# Shaping a minibinder's interface with a putative NUDIX hydrolase

Target, a putative NUDIX hydrolase: MTGAVRAVRSREVYRNPWMSVREDDIVHADGSPGSYGVVTKPDYALIIPRDNGLLHLVEQYRYPVGGRFWEFPQGSWPADAAGGAADLLARTELAEETGLRAGRLTPLGRIHVAYGYASQGCHVFLAEQLTAGRSQRERTESDMRQRAVDAAGWADLVGSGRITDAATLAAYTLLRMYDSGTRQPMPEGAESCTW

Starting minibinder, 79 residues: SKLTEGDQKIAKHEFRKMVMRKKKPDDDLDLDAVENLIAIVVEMYGDPEQELDLVGKVRGAGSAEEALEIYEDFLEKNR

Here is the predicted structure of the unmutated complex.
Amino acid sequence: MTGAVRAVRSREVYRNPWMSVREDDIVHADGSPGSYGVVTKPDYALIIPRDNGLLHLVEQYRYPVGGRFWEFPQGSWPADAAGGAADLLARTELAEETGLRAGRLTPLGRIHVAYGYASQGCHVFLAEQLTAGRSQRERTESDMRQRAVDAAGWADLVGSGRITDAATLAAYTLLRMYDSGTRQPMPEGAESCTW
Amino acid sequence: SKLTEGDQKIAKHEFRKMVMRKKKPDDDLDLDAVENLIAIVVEMYGDPEQELDLVGKVRGAGSAEEALEIYEDFLEKNR
Repeated sequence: MTGAVRAVRSREVYRNPWMSVREDDIVHADGSPGSYGVVTKPDYALIIPRDNGLLHLVEQYRYPVGGRFWEFPQGSWPADAAGGAADLLARTELAEETGLRAGRLTPLGRIHVAYGYASQGCHVFLAEQLTAGRSQRERTESDMRQRAVDAAGWADLVGSGRITDAATLAAYTLLRMYDSGTRQPMPEGAESCTW
Repeated sequence: SKLTEGDQKIAKHEFRKMVMRKKKPDDDLDLDAVENLIAIVVEMYGDPEQELDLVGKVRGAGSAEEALEIYEDFLEKNR
């Protein structure tokens, strides 16, 4: 079921190999007409590689914002691969970007990254029991830099603006909640969690 | 287990990305990277004996296109 706002007509106004944009004629809850632009892109997987309390990050250039930033490894489903297994995507993207293989891969949830205008989701995974790939040779990617950080290193990168990817920041939040378990001790006297 | 059509598309896409990538202008395939991808797919979907044979065939490929064709044949056999 749609919410209070509903589409009455849609048209695609732009398409390239990576995304499409549609414009919907909509009716607001009060019956007034409007329009809404929606960007459609394939979902992607984001992988948090963790080893001995360290988190592995990659740095790459991001053309739309004109800079290099640290982020968790991530990659999209191909446009025509709806229904492909998320853990296959996560494992292959992790290996591609870092050369690492996970012994354990834990889904942490699906989040939206810009849902005011885009329907794309991000599937967050925790990767643990990390090993170098099957190759005998070192697998550091020459077109990406890698770094392993502890909590202080993470805080330094966030505080200095070196981590600015919303999905990476949100993934860290999901990791912290996962590490705390599904329930936290309630404050004395509270009937429900303040959050 | 068997590869679904969606899984096959993921595997092809990721392998294509890696075989088209070079560390240096005149390098052959990045064999370490492609071997990791082969190992993942074989572990999830294939027979462990297929990994050595597939790696050997990909190492012997004369081009990225030949390597991709070899890999796609493997994926098809595991549908």

The site centered on a target helix that presented L88, L89 and T92 next to the acidic residues E93 and E96. On one side lay a loop running from W77 to A85, rich in glycine and alanine. On the other lay R101, on a strand, and a polar loop containing R134, S135, E138 and R139.

The starting binder reached this surface mainly through helices 1 and 2. In helix 1, D7, K9, I10 and H13 met the W77–A85 loop, while I10, E14, K17 and M18 faced the target helix. Helix 2 rested L37, I40, M44 and Y45 against that same helix and extended D32 and N36 toward the polar loop.

All structures and outcomes described here were computed, and none was measured in an experiment. Each variant was made from, and compared with, the best design up to that point, called the baseline.

## The lysines of helix 1 and the following loop

K17R probably impaired binding, according to the prediction. The binder's K17 had formed salt bridges with target E93 and E96, and arginine preserved them, while binder M44 gained a contact with target D87. Arginine spreads the same charge over a broader, flatter group, but the contacts did not explain the decline. The starting design remained the baseline.

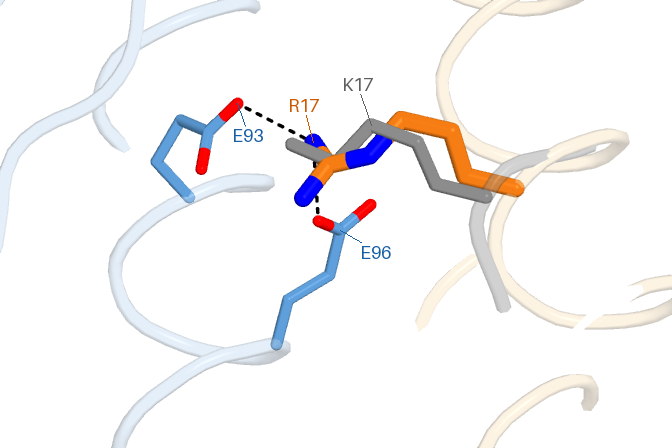
K17R is shown with the old side chain in gray, the new one in orange, and target E93 and E96 in blue. The close-ups each come from a single predicted structure, whose polar contacts are dashed; a bond that most other predictions lack is treated as absent in the text.

K9L/K17H may have rendered the binder far less potent than the baseline in predicted binding. Binder K9 had lain against target D80 and A81 and hydrogen-bonded to the D80 backbone, whereas leucine only grazed that loop. H17, shorter than lysine and usually uncharged, lost the salt bridges to target E93 and E96. Removing polar contacts at separate points along helix 1 plausibly loosened its hold, and the pair was discarded.

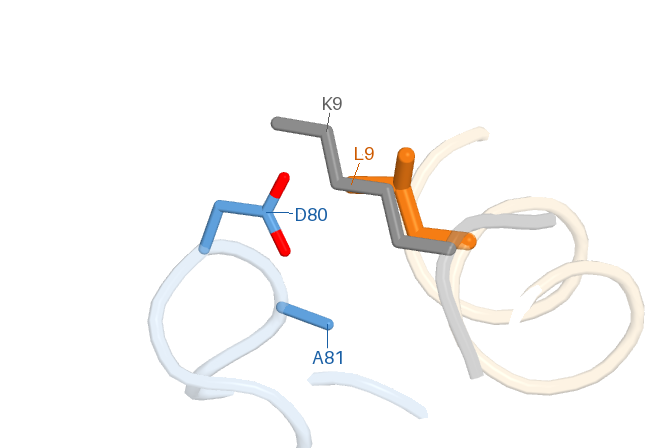
K9L is shown beside target D80 and A81.

Predicted affinity following K23N turned out about unchanged. K23, in the binder loop after helix 1, had only brushed target S142. Asparagine formed a hydrogen bond to the backbone of target T140. Such a bond at the edge of an interface may do little more than replace one to water. The edit was not kept.

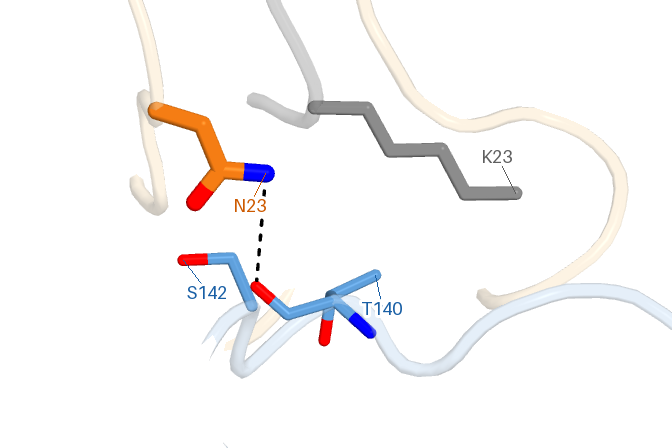
K23N is shown near target T140 and S142, with the old binder superimposed on the new pose.

## The target helix and its neighboring loops

L37F/E51D probably impaired modelled binding severely and was dropped. Phenylalanine in binder helix 2 still rested on target T92, as leucine had. In helix 3, the shorter D51 lost the salt bridge that E51 had made with target R134. Helix 1 changed too, with K9 losing target D80 and I10 losing target L89. The larger ring might have shifted the binder's seating, but neither edit was tested alone.

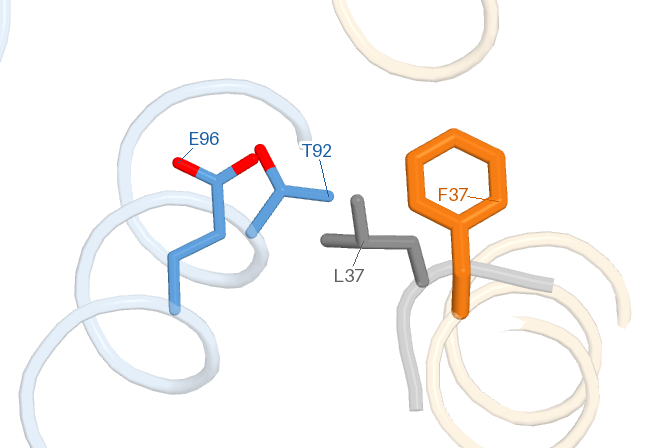
L37F is shown beside target T92 and E96.

K9L alone may have left the binder less potent in predicted binding. Leucine cannot donate a side-chain hydrogen bond to the backbone of target D80, and it also failed to maintain lysine's packing against D80 and A81. The decline was smaller than with K9L/K17H, suggesting that K17H had added a cost of its own. The baseline kept K9.

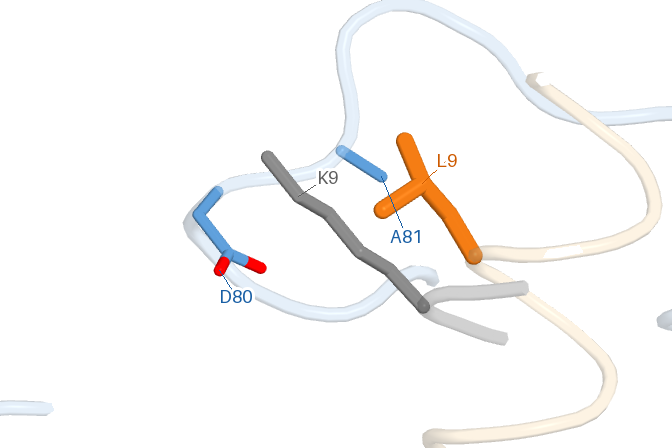
K9L is shown with target loop residues D80 and A81.

Computed affinity following G6D/M44V turned out lower. Binder G6 had scarcely reached the target's glycine-rich loop, while aspartate lay against A81 and G83 and hydrogen-bonded to the G83 backbone. In helix 2, however, V44 lost methionine's contact with target L88, and neighboring Y45 lost L88 as well. That loss may have outweighed any gain at the loop. Neither edit was carried forward.

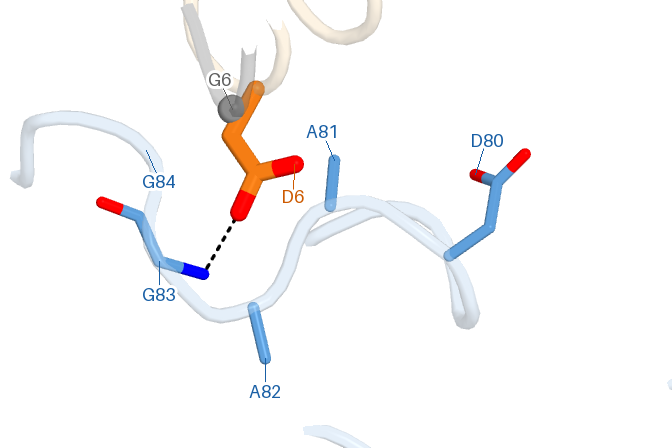
G6D is shown beside the target loop from D80 to G84.

## Along binder helix 2

L37M probably made no difference to predicted binding. Methionine maintained leucine's contact with target T92 and also reached E96. Elsewhere, binder R21 and N36 gained polar contacts with target E96 and G99, while binder E43 and E51 lost their salt bridges to target R101 and R134. These changes may have balanced out, or mattered little individually. The baseline stayed the same.

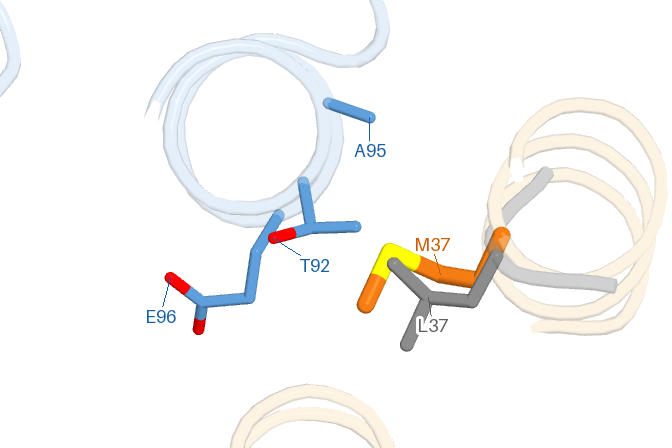
L37M is shown with target T92, A95 and E96.

L37P may have left the binder about as potent as the baseline in modelled binding. Proline gave up the contact with target T92, while binder N36 picked up one with target A95. Proline usually strains a helix, so this tolerance was surprising. It suggested that direct packing from position 37 was dispensable. The edit was not adopted.

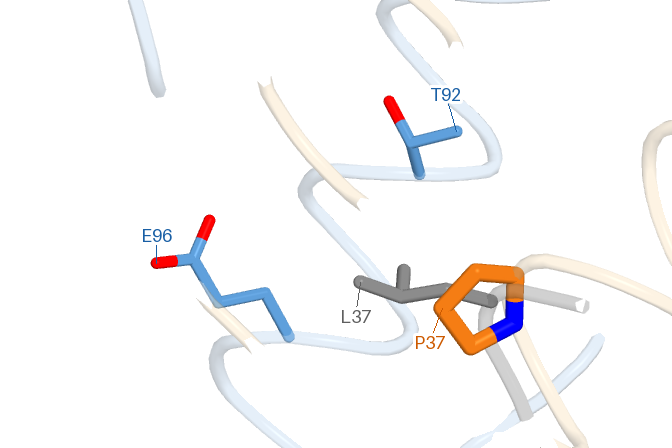
L37P is shown near target T92 and E96.

Predicted affinity following L37G turned out lower. Glycine also lost target T92, but that alone could not explain the result, since proline had lost it without penalty. One interpretation was that glycine made helix 2 too flexible, whereas leucine, methionine and proline all restrict the backbone more. L37 was retained.

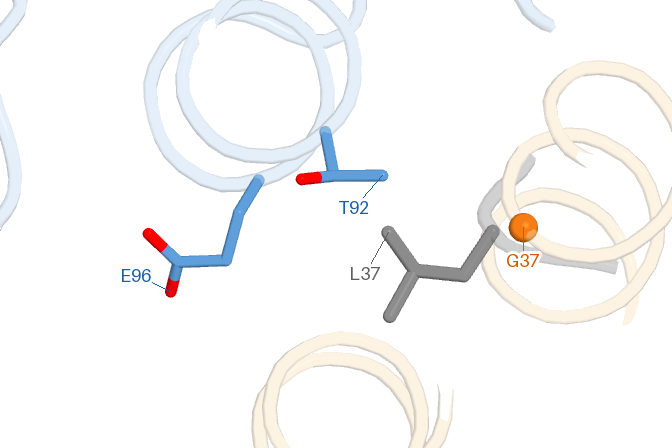
L37G is shown near target T92 and E96.

N36Y probably weakened computed binding. Binder N36 had sat against target G133 and hydrogen-bonded to the R134 backbone. Tyrosine instead reached target A95 and R101 and bonded to the A102 backbone, while binder E51 lost its salt bridge to R134. The large ring found new partners but may have fitted this spot less well than a compact amide. It was discarded.

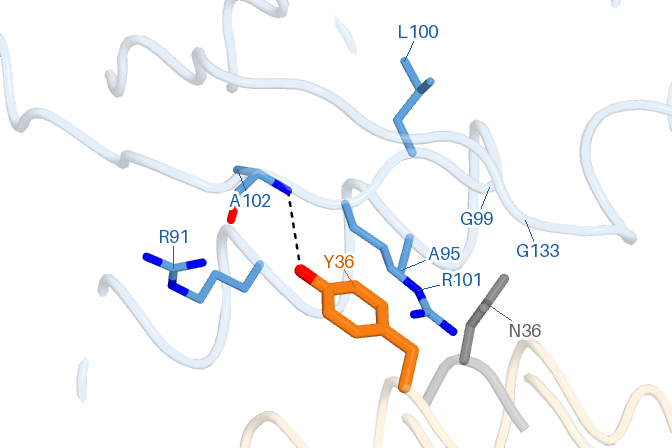
N36Y is shown among target residues including A95, R101, A102 and G133.

M44V alone may have rendered the binder less potent in predicted binding. As in G6D/M44V, binder positions 44 and 45 lost contact with target L88. Valine is shorter than methionine, and its branching close to the backbone is less favorable in a helix. This variant showed that M44V carried a cost without G6D, plausibly because it left L88 less covered. The starting design was still the baseline.

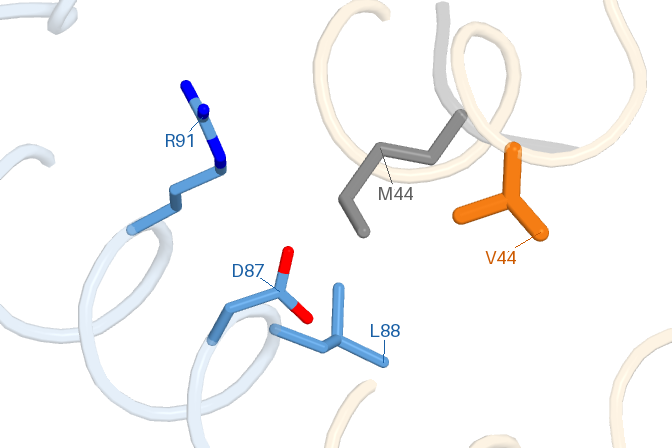
M44V is shown beside target D87, L88 and R91.

## The center of the site and the flank at target R101

Predicted affinity following E14F turned out higher, and this variant became the baseline. E14, in binder helix 1, had pressed against target T92 and E96, placing its negative charge close to E93 and E96. Phenylalanine removed that charge and spread across target L89, T92, E93 and E96. Relief of repulsion and broader nonpolar packing probably both helped, since even glutamates offer carbon-rich stems for a ring to lie on.

The surroundings also adjusted. Binder K17 lost its salt bridge to target E93, binder L37 and I40 lost target T92, and binder N36 and A39 gained contacts with target R101.

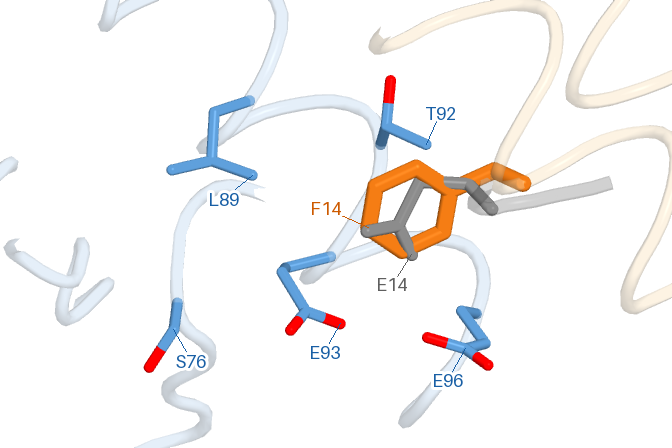
E14F is shown with target S76, L89, T92, E93 and E96.

A39D/Y45F probably impaired modelled binding. In helix 2, A39 had rested against target R101, and aspartate formed salt bridges with R101 and R134. F45 preserved tyrosine's contact with target L88. These contacts looked favorable and did not explain the decline. Stripping water from the aspartate or losing the tyrosine hydroxyl could have been costly, but the edits were not separated. Both were dropped.

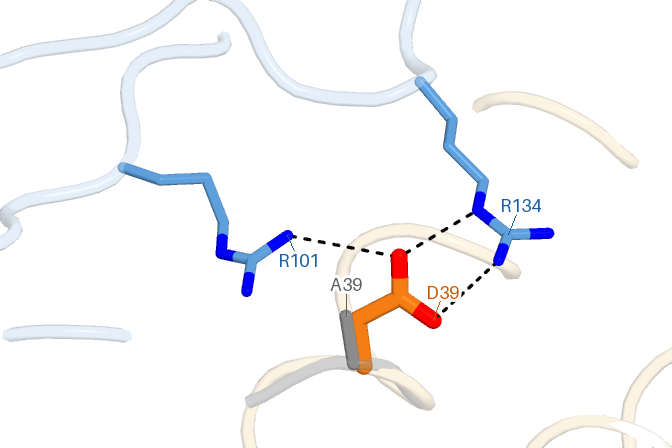
A39D is shown beside target R101 and R134.

G6A/A39I may have rendered the binder more potent in predicted binding, and both edits joined E14F in the baseline. A6 settled against target G83, where glycine had only skimmed the loop. I39 maintained the contact with target R101, and binder L37 and I40 regained target T92. Alanine favors a helix more than glycine does, and isoleucine offers more nonpolar surface to an arginine's long side chain. Either edit, or both, could have supplied the gain.

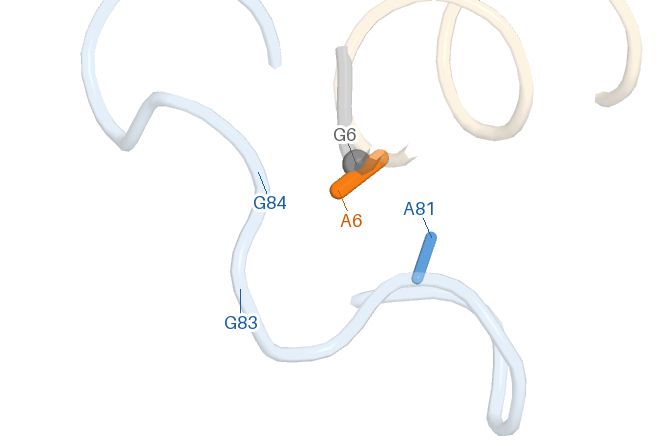
G6A is shown with target A81, G83 and G84.

## Binder helix 1 at positions 6 and 14

Computed affinity following A6G/F14R turned out far lower. Restoring glycine gave up the packing against target G83. R14 formed salt bridges with target E93 and E96, hydrogen-bonded to the S76 backbone and still touched T92, but it lost the ring's packing against L89, E93 and E96. Complementary charge may have been a poor substitute for a buried nonpolar surface, although A6G could have shared the cost. The baseline kept A6 and F14.

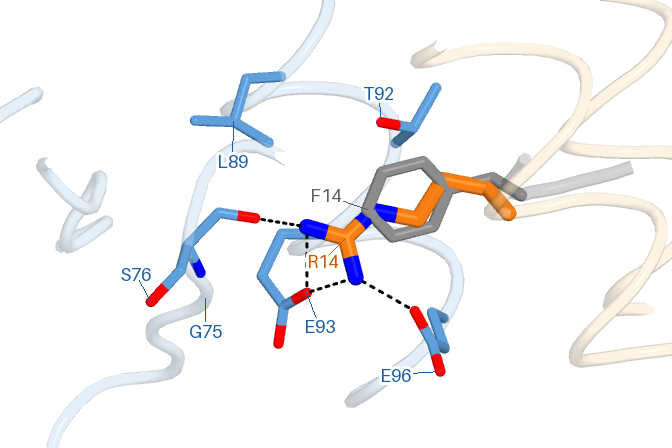
F14R is shown among target residues including S76, L89, T92, E93 and E96.

A6Q probably made no difference to predicted binding. Glutamine preserved alanine's contact with target G83, added A81 and hydrogen-bonded to the D80 backbone. The cost of ordering a long, flexible side chain may have offset those additions. Alanine stayed in the baseline.

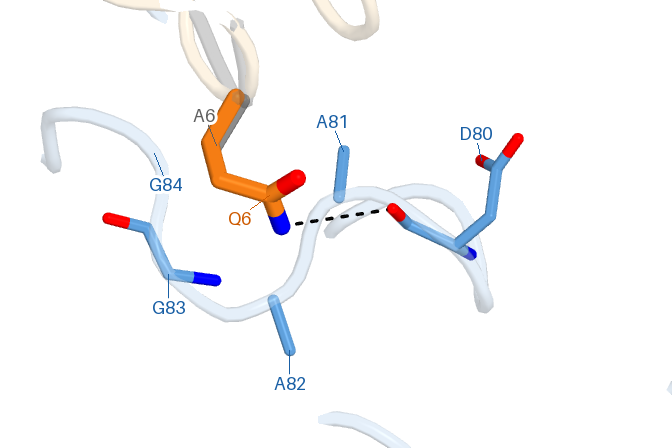
A6Q is shown beside the target loop from D80 to G84.

## Binder helices 2 and 4

N36D/M44V may have made the binder less potent in modelled binding. In this baseline, N36 had hydrogen-bonded to target R101 and the G99 backbone. Aspartate formed a salt bridge with R101 and exchanged G99 for contacts along target G133–S135. V44 again lost target L88 and only grazed D87 and R91. Because M44V had been unfavorable alone, it could have explained the decline, leaving the effect of N36D unresolved. Neither was kept.

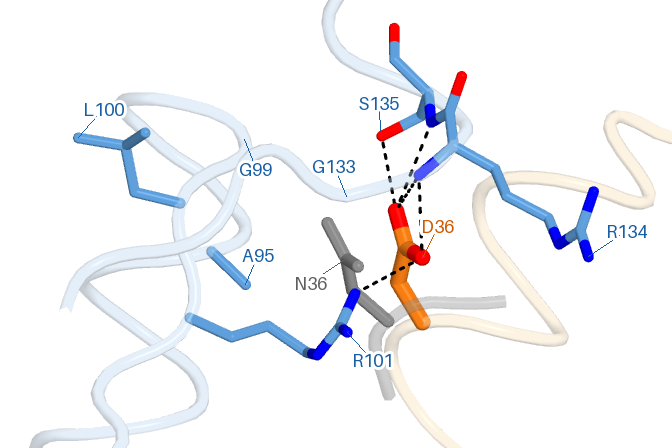
N36D is shown among target residues including G99, R101, G133, R134 and S135.

Predicted affinity following Y71F turned out higher, and the edit was kept. Position 71 lay in binder helix 4, and neither residue made a lasting contact with the target. Elsewhere, binder N36 gained a hydrogen bond to target S135, but binder K17 lost its salt bridge to target E96 and binder D32 came near the like-charged target E138. These mixed changes did not explain the gain. Removing the hydroxyl may have acted indirectly, through the binder's own packing.

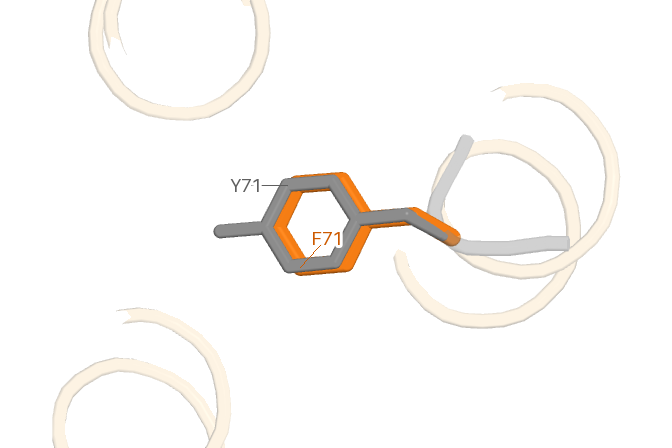
Y71F is shown with no target residue close enough to be drawn.

## The complete interface

The best design overall carried G6A/E14F/A39I/Y71F. It was predicted to bind far better than the starting design, and its interface was modelled with confidence.

Final sequence: SKLTEADQKIAKHFFRKMVMRKKKPDDDLDLDAVENLIIIVVEMYGDPEQELDLVGKVRGAGSAEEALEIFEDFLEKNR

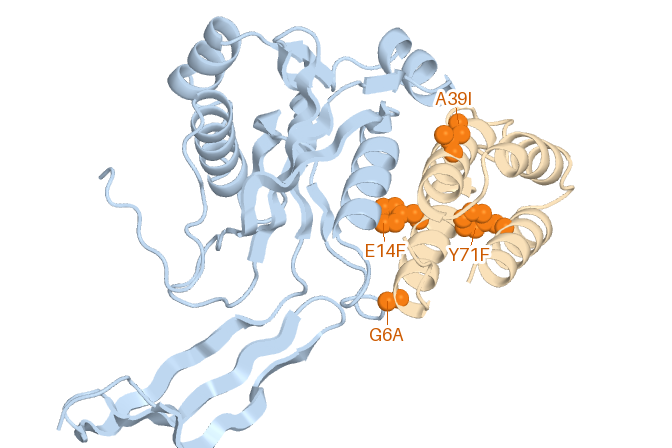
The final complex is shown with the target in pale blue, the binder in pale orange, and side chains that differ from the start as orange spheres.

The predictions favored nonpolar coverage of the target helix. The clearest case was binder position 14, where phenylalanine outperformed glutamate against target L89, T92, E93 and E96. Binder I10, M18, I40, M44 and Y45 extended that coverage, and position 44 favored methionine's reach toward target L88. Position 37 accepted leucine, methionine or proline in the starting design.

Around this core, the predictions favored lysine at binder position 9 beside target D80, lysine at 17 near target E96, and a compact asparagine at 36 between target R101 and the polar loop. Binder A6 and I39 were favored as a pair, and F71 helped from outside the interface.

The single edits to avoid, on these predictions, were K9L, K17R, N36Y, L37G and M44V. K17H was unfavorable alongside K9L, while L37F/E51D, A39D/Y45F and A6G/F14R were disfavored as combinations. Although the site carried many charges, added salt bridges and hydrogen bonds were an unreliable guide to predicted affinity. The predictions favored a well-fitted nonpolar center, with no acidic side chain pressed against target E93 and E96.